# Side-chain changes in a minibinder for a Rothia oxidoreductase

The target is an oxidoreductase of the zinc-binding dehydrogenase family from Rothia, or possibly a single domain of it.

Target sequence: MLIHAGAGGVGHLAIQLALNAGATVYATASEKNRDFIQSLGAEFIDYTTQDFRQVLGSTLDVVLNSTGAQTFIDSLDVLVPGGRIVTLTSPDPLETARERGFTAEWLTVHPDRYQLGEIARLMSLGIVKVHVDQTFPLEQAAKAHELVGSRHVRGKVVLVP

Starting binder sequence: SIDEIIEAEIEELIENMENEELKEYGKELWKFMKEEGVSARMSKVLIKLYVEYAKNSPEISPEQIFMDMVQAVEIYIFTFMH

This is the structural model for those sequences.
């Protein structure tokens, strides 16, 4: 598995999960992060001095891209036929990957899906004492202004793909 | 059962956090993993990662730590539960 930006918040978690699942992990980062990435058990690639496509060739089953669309497109060259690629940043390159026969998905966390966590944060700070019974449909998620119950429930917060 | 023992250990890991906001987010994270069908064994791995991430990153808000962990769980589900 190739994980771009392997020293990032999500990247370093993804490395540890992939290794726990028994995968061989390559991670890209700048040289200052070599020791950190190697301490997690991943193979380090300095993206500023190395071309990861030349290092790897078409050998990998999965790529995780948390970086820009060009890095996503370049990563298609390291996948085996029928390989999988995940982007965290943009849906724009998904069609290109799918046209080349890869499985490609955009995974995002929608802030309003987890508004129960925001309510808990406000309650733990003593800021909110108002009982609110509101639903946040996806089309209105970015404009939601109030708290919904004390629980994350699919009926109260809905994320539609 | 073994799953009940592991689940009790998860509850203890969350309850032992000193920051109340991190406790509440930890409970939400575990609830999310149960709803998505993540195994008790793997949920423990993920909660341990959450605890360590929070401990090692005092400059990062509890909310941002939670959001990063949710994204990590979603990557795990897509990548390894198919």
């Amino acid at each position: 598995m190739l994980i771009h930006a392997g020293a990032g918040g999500v990247g370093h978690l993804a490395i540890q999960l992939a290794l726990n699942a028994g995968a061989t992990v390559y991670a890209t980062a700048s040289e200052k992060n070599r020791d950190f990435i190697q301490s997690l058990g991943a193979e380090f690639i300095d993206y500023t001095t190395q071309d990861f496509r030349q290092v790897l060739g078409s050998t990998l089953d999965v790529v995780l891209n948390s970086t820009g669309a060009q890095t996503f497109i370049d990563s298609l060259d390291v996948l085996v036929p029928g390989g999988r690629i995940v982007t965290l940043t943009s849906p724009d390159p998904l069609e290109t990957a799918r046209e080349r026969g890869f499985t490609a998905e955009w995974l995002t966390v929608h802030p309003d899906r987890y508004q129960l966590g925001e309510i808990a944060r406000l309650m733990s700070l003593g800021i909110v004492k108002v009982h609110v019974d509101q639903t946040f449909p996806l089309e209105q998620a970015a404009k939601a202004h109030e708290l919904v119950g004390s629980r994350h429930v699919r009926g109260k917060v809905v994320l539609v793909p | 059962s073994i799953d009940e023992i592991i689940e009790a250990e998860i509850e203890e890991l969350i309850e032992n956090m000193e920051n109340e906001e991190l406790k509440e987010y930890g409970k939400e994270l575990w609830k999310f993993m149960k709803e998505e069908g993540v195994s008790a064994r793997m949920s423990k791995v993920l909660i341990k990662l959450y605890v360590e991430y929070a401990k090692n990153s005092p400059e990062i808000s509890p909310e941002q730590i939670f959001m990063d962990m949710v994204q990590a769980v979603e990557i795990y589900i897509f990548t390894f539960m198919h």

All structures here come from modelling, and the effects on binding are predicted from those structures rather than measured.

## Position 21 in helix 2

What happens with E21T, in the binder's second helix? The change is computed to be neutral. The glutamate only grazes the target's R121, and the shorter threonine keeps no steady contact. The binder shifts, bringing its E24 against R121, which may make up for the small loss. The starting sequence remains the working design.

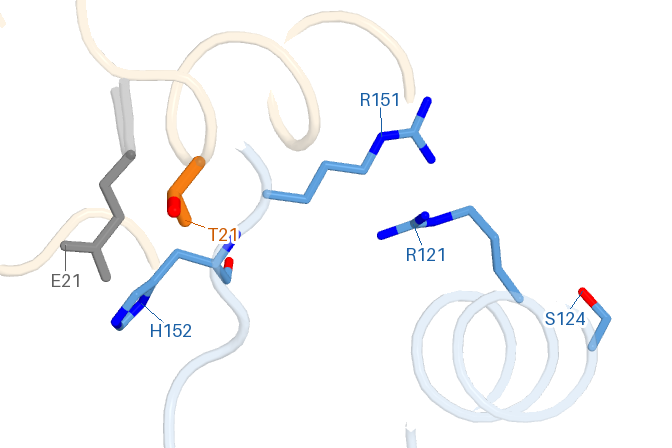
E21T near the target's R121 and S124, with the old side chain in gray, the new one in orange and target residues in blue. The close-ups each come from a single predicted structure, whose polar contacts are dashed; the description keeps to bonds found in a majority of the models.

How about E21A at the same position? Again the modelled interaction holds level. The pose moves and the faint contact with the target's R121 disappears. Since threonine and alanine both do about as well as glutamate, the negative charge seems to contribute little here. Neither change is kept.

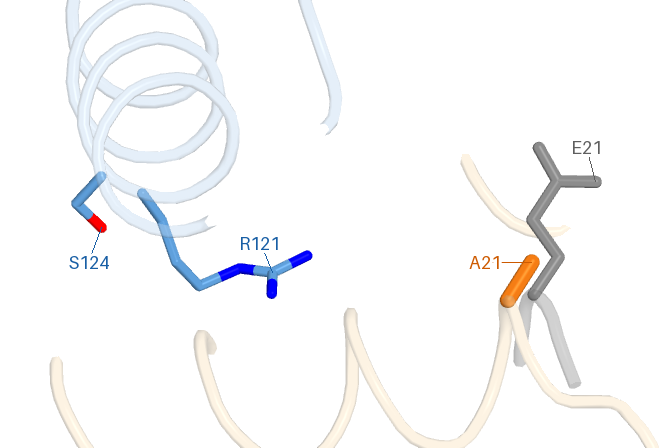
E21A, shown with the target's R121 and S124.

## Along helices 3 and 4

What does R41L+V70I do? Predicted binding is essentially unchanged, and the pair is set aside. In helix 3, the binder's R41 brushes the target's N20, whereas leucine finds no lasting partner. In helix 4, isoleucine rests against the target's V109 and Y114 just as valine does, despite a shift in pose. That patch appears to accept either branched hydrophobic residue, though the two changes could mask each other.

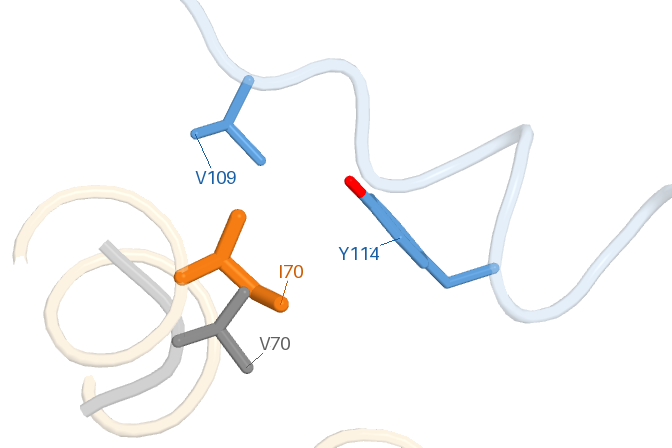
V70I beside the target's V109 and Y114.

How does F78A, near the end of helix 4, fare? It makes no clear difference to the modelled interaction. Phenylalanine lies across the target's R84, V86, T103, E105 and L107, all in strands, and has a backbone hydrogen bond with R84. Alanine retains only V86. As the binder moves, its M67 also leaves the target's V109, and its D68 leaves the target's V10. The contacts do not explain why these losses cost so little. The working design keeps F78.

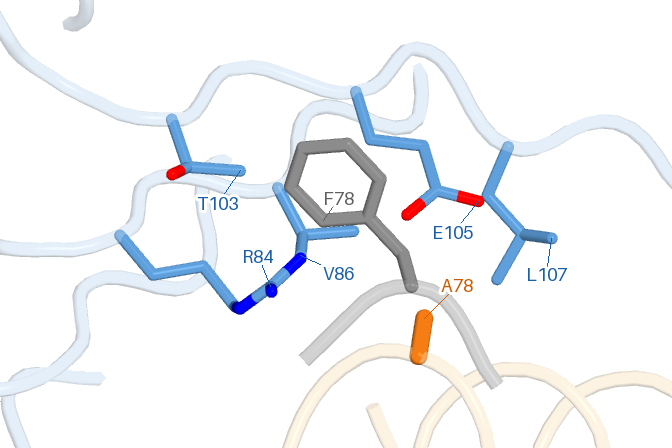
F78A with the target's R84, V86, T103, E105 and L107.

What is the effect of Y53F in helix 3? This step is computed to be unfavorable, so tyrosine stays. Y53 sits against the target's H12 and L13, but the variant cannot be placed reliably, leaving its contacts unknown. The rings differ only by a hydroxyl, which may suit the polar surroundings of a histidine, although the starting model shows no hydrogen bond from it to the target.

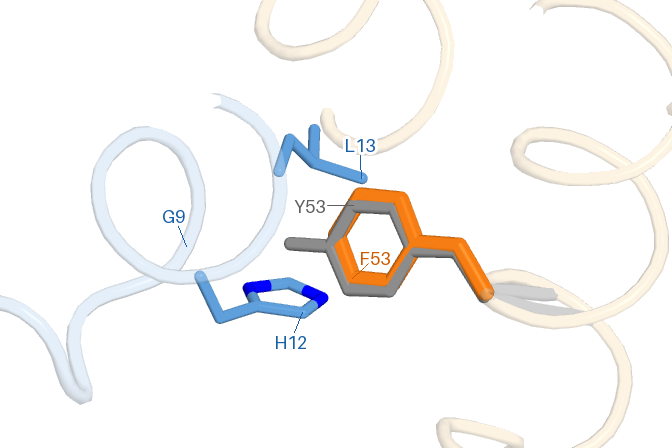
Y53F laid onto the working design's pose, with the target's G9, H12 and L13.

And A72K, in the middle of helix 4? The modelled interaction gets much weaker, and the change is dropped. The alanine's methyl group nestles against the target's L13, while the lysine variant has no dependable pose. A likely reason is that a long, charged side chain finds neither room nor a polar partner against this leucine.

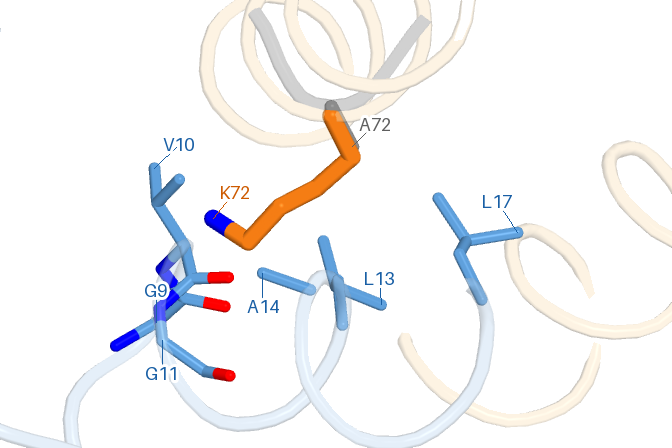
A72K overlaid on the working design's pose, near the target's V10, L13, A14 and L17.

What comes of L49G+H82Y? The pair is computed to be strongly unfavorable and is not carried forward. In the working design, L49 presses against the target's Q16 and L17, and the terminal H82 lies against the target's R84. Where the variant sits is uncertain. Glycine removes a hydrophobic side chain and tends to destabilize helices, making L49G a plausible culprit, but its effect cannot be separated from that of the larger ring at position 82.

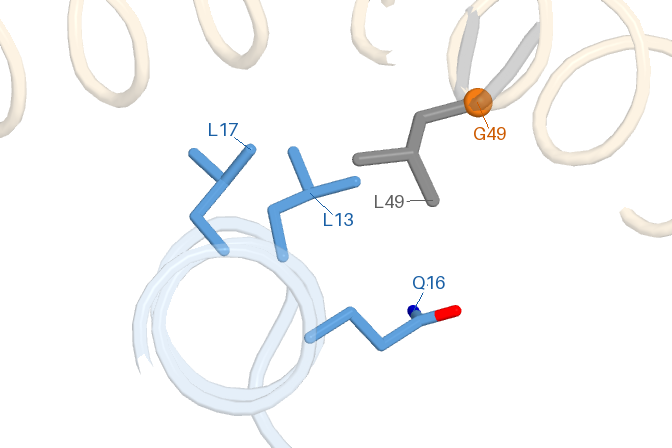
L49G placed on the working design's pose, with the target's L13, Q16 and L17.

## The rim at positions 28 and 41

How does the binder respond to E28D+R41F? Its modelled interaction gets weaker, so the starting sequence stands. Both original contacts are faint: E28 with the target's L116, and R41 with the target's N20. The variant gives no trustworthy pose, and those light touches do not account for the decline. Aspartate is a poorer helix former than glutamate, and phenylalanine may be awkward at a polar edge, so either could contribute.

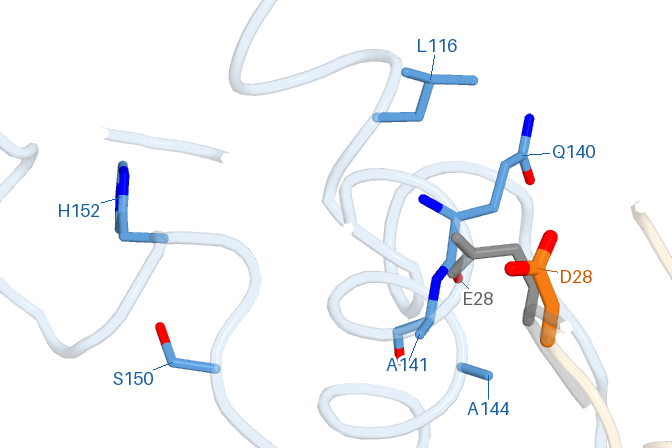
E28D, with target residues including L116, A144 and H152.

## Helix 4 and the target's loop around V109

What does E74L bring? Computed binding stays about where it was, and the change is left behind. E74 forms a hydrogen bond with the target's Y114. Leucine's side chain cannot do that, and in the shifted pose it merely skims the target's L107, V109 and V160. The hydrogen bond therefore looks dispensable.

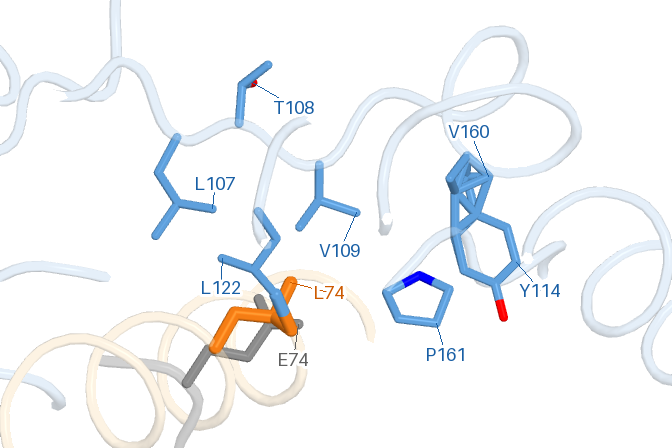
E74L among the target's L107, V109, Y114 and V160.

Where does Y25H+E74M land? It too is computed to be neutral and is not adopted. In helix 2, Y25 has a glancing contact with the target's E118 that histidine does not maintain. Methionine at 74 trades the bond to the target's Y114 for hydrophobic contact with its V109 and M123. The pose shifts, separating the binder's F32, Q71 and F78 from the target's Y114, V109 and R84, respectively. The gains and losses may simply cancel.

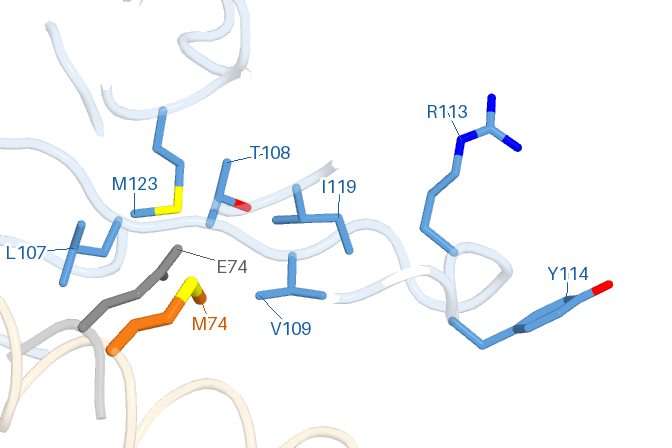
E74M with the target's V109, Y114 and M123.

What if the charge is reversed with E74R? The modelled interaction is about as strong as before, so the working design stays put. Arginine runs alongside the target's L107 and hydrogen bonds to the backbone of its T108. With the accompanying shift, the binder's D68 reaches the target's G9, while its F32 and M67 part from the target's Y114 and V109. Acidic, hydrophobic and basic residues all perform alike at 74, suggesting a site that offers several roughly equivalent contacts.

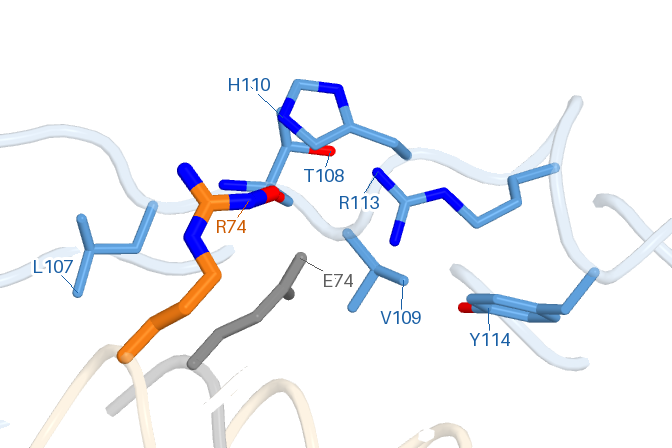
E74R next to the target's L107, T108, R113 and Y114.

What about Q71M, one helical turn away? The modelled interaction gets much stronger, and this variant becomes the working design. Glutamine sits among the target's V10, L88 and V109, all hydrophobic. Methionine keeps those neighbors and also reaches the target's L107 and T108. The binder settles differently as well, bringing its E28 against the target's Y114.

Burying a polar amide without hydrogen-bond partners is costly, because it gives up its bonds to water. A flexible, nonpolar side chain of similar size probably avoids that cost while filling the site more completely.

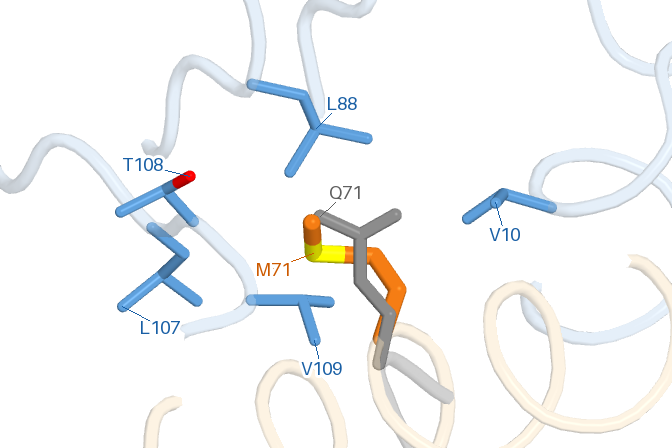
Q71M surrounded by the target's V10, L88, L107, T108 and V109.

## The helix 2 edge

With M71 in place, what does E21R do? The change is computed to be unfavorable, and glutamate is retained. In the current working design, E21 rests against the target's M123. Arginine only brushes the target's E118, and the pose shifts so that the binder's E28 loses the target's Y114. Threonine and alanine were tolerated here, so the trouble may be arginine's bulk or charge, though those earlier steps used a different background and pose.

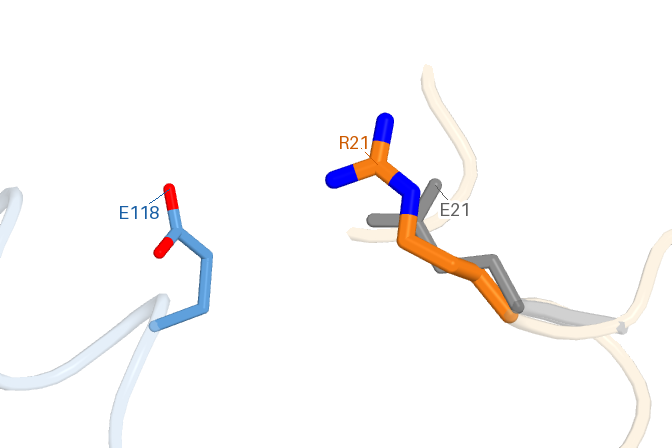
E21R and the target's E118, with the previous binder laid onto the new pose.

## Helix 4 at positions 74 and 75

How does E74K+I75V turn out? The pair is computed to be favorable, and both changes join M71 in the working design. Before this step, E74 forms a salt bridge with the target's R113. Lysine gives that up and hydrogen bonds to the backbone of the target's T108, despite sitting close to the like charge of R113. Next door, I75 touches the target's L64 and L88, while the smaller valine keeps only L64.

The backbone bond may help, or valine may ease crowding near L88, which M71 also contacts. Neither change is tested alone, and arginine at 74 made a similar bond with no predicted gain, so the credit belongs to the pair.

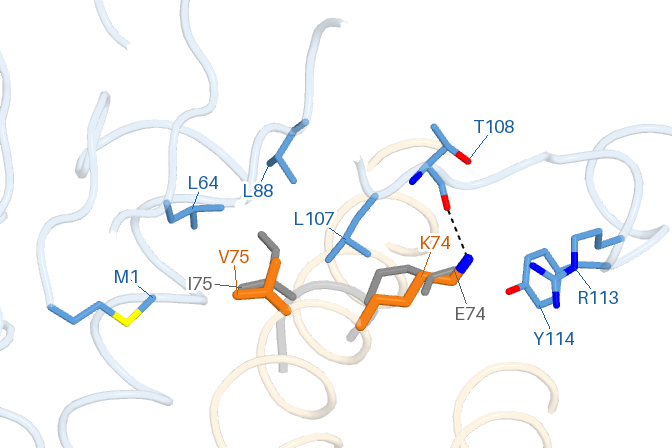
E74K+I75V with the target's L64, L88, T108 and R113.

## Helix 3 opposite the target's L17

What follows from L46A? It is computed to be strongly favorable and is carried forward. The binder's leucine leans on the target's L17, which alanine hardly reaches. The binder repositions, however, and contacts appear elsewhere. Its R41 hydrogen bonds to the backbone of the target's N20, its M42 meets that same asparagine, and its Y76 settles against L17. The leucine may have acted as a spacer, making its own contact while holding its neighbors away from theirs.

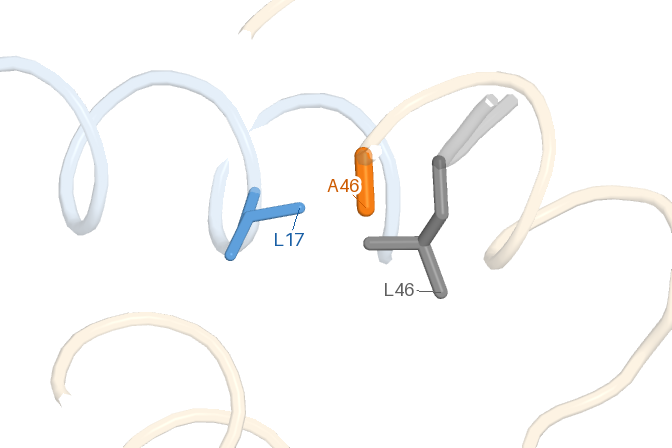
L46A facing the target's L17.

## The whole interface

The best design of the series carries L46A+Q71M+E74K+I75V. Its interface is confidently modelled, and its predicted interaction is much stronger than that of the starting design.

Final binder sequence: SIDEIIEAEIEELIENMENEELKEYGKELWKFMKEEGVSARMSKVAIKLYVEYAKNSPEISPEQIFMDMVMAVKVYIFTFMH

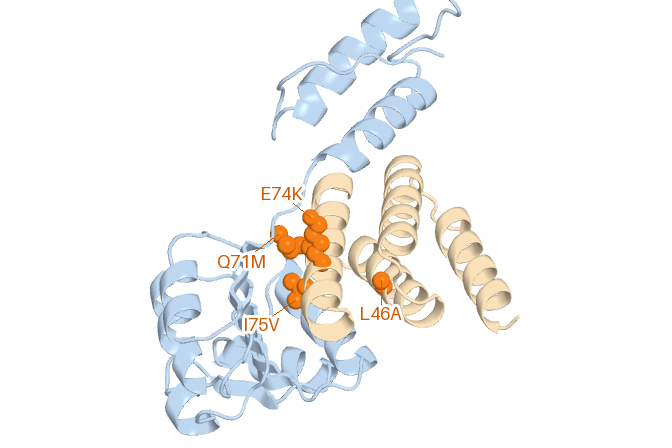
The final complex, with the target in pale blue, the binder in pale orange and the side chains that differ from the start as orange spheres.

The predictions favor a largely hydrophobic face built from binder helices 3 and 4. The binder's M42, L49, Y53, M69, A72 and Y76 cover the target helix bearing L13 and L17. Its M67, V70 and M71 gather around the target's V109, with M71 extending to V10, L88 and L107. Farther along, the binder's V75, F78, T79 and F80 meet the target's strands, although the ring at 78 appears dispensable in the starting background.

The clearest computed preferences are for flexible, nonpolar methionine at binder position 71 and small alanine at 46 and 72. Tyrosine is preferred to phenylalanine at 53, and lysine at 74 is favored together with valine at 75, while position 74 otherwise tolerates varied chemistry. The models argue against lysine at 72, arginine at 21, and the pairs L49G+H82Y and E28D+R41F. Overall, they favor nonpolar side chains against the target's nonpolar patches, sized so that neighboring residues can reach the surface too.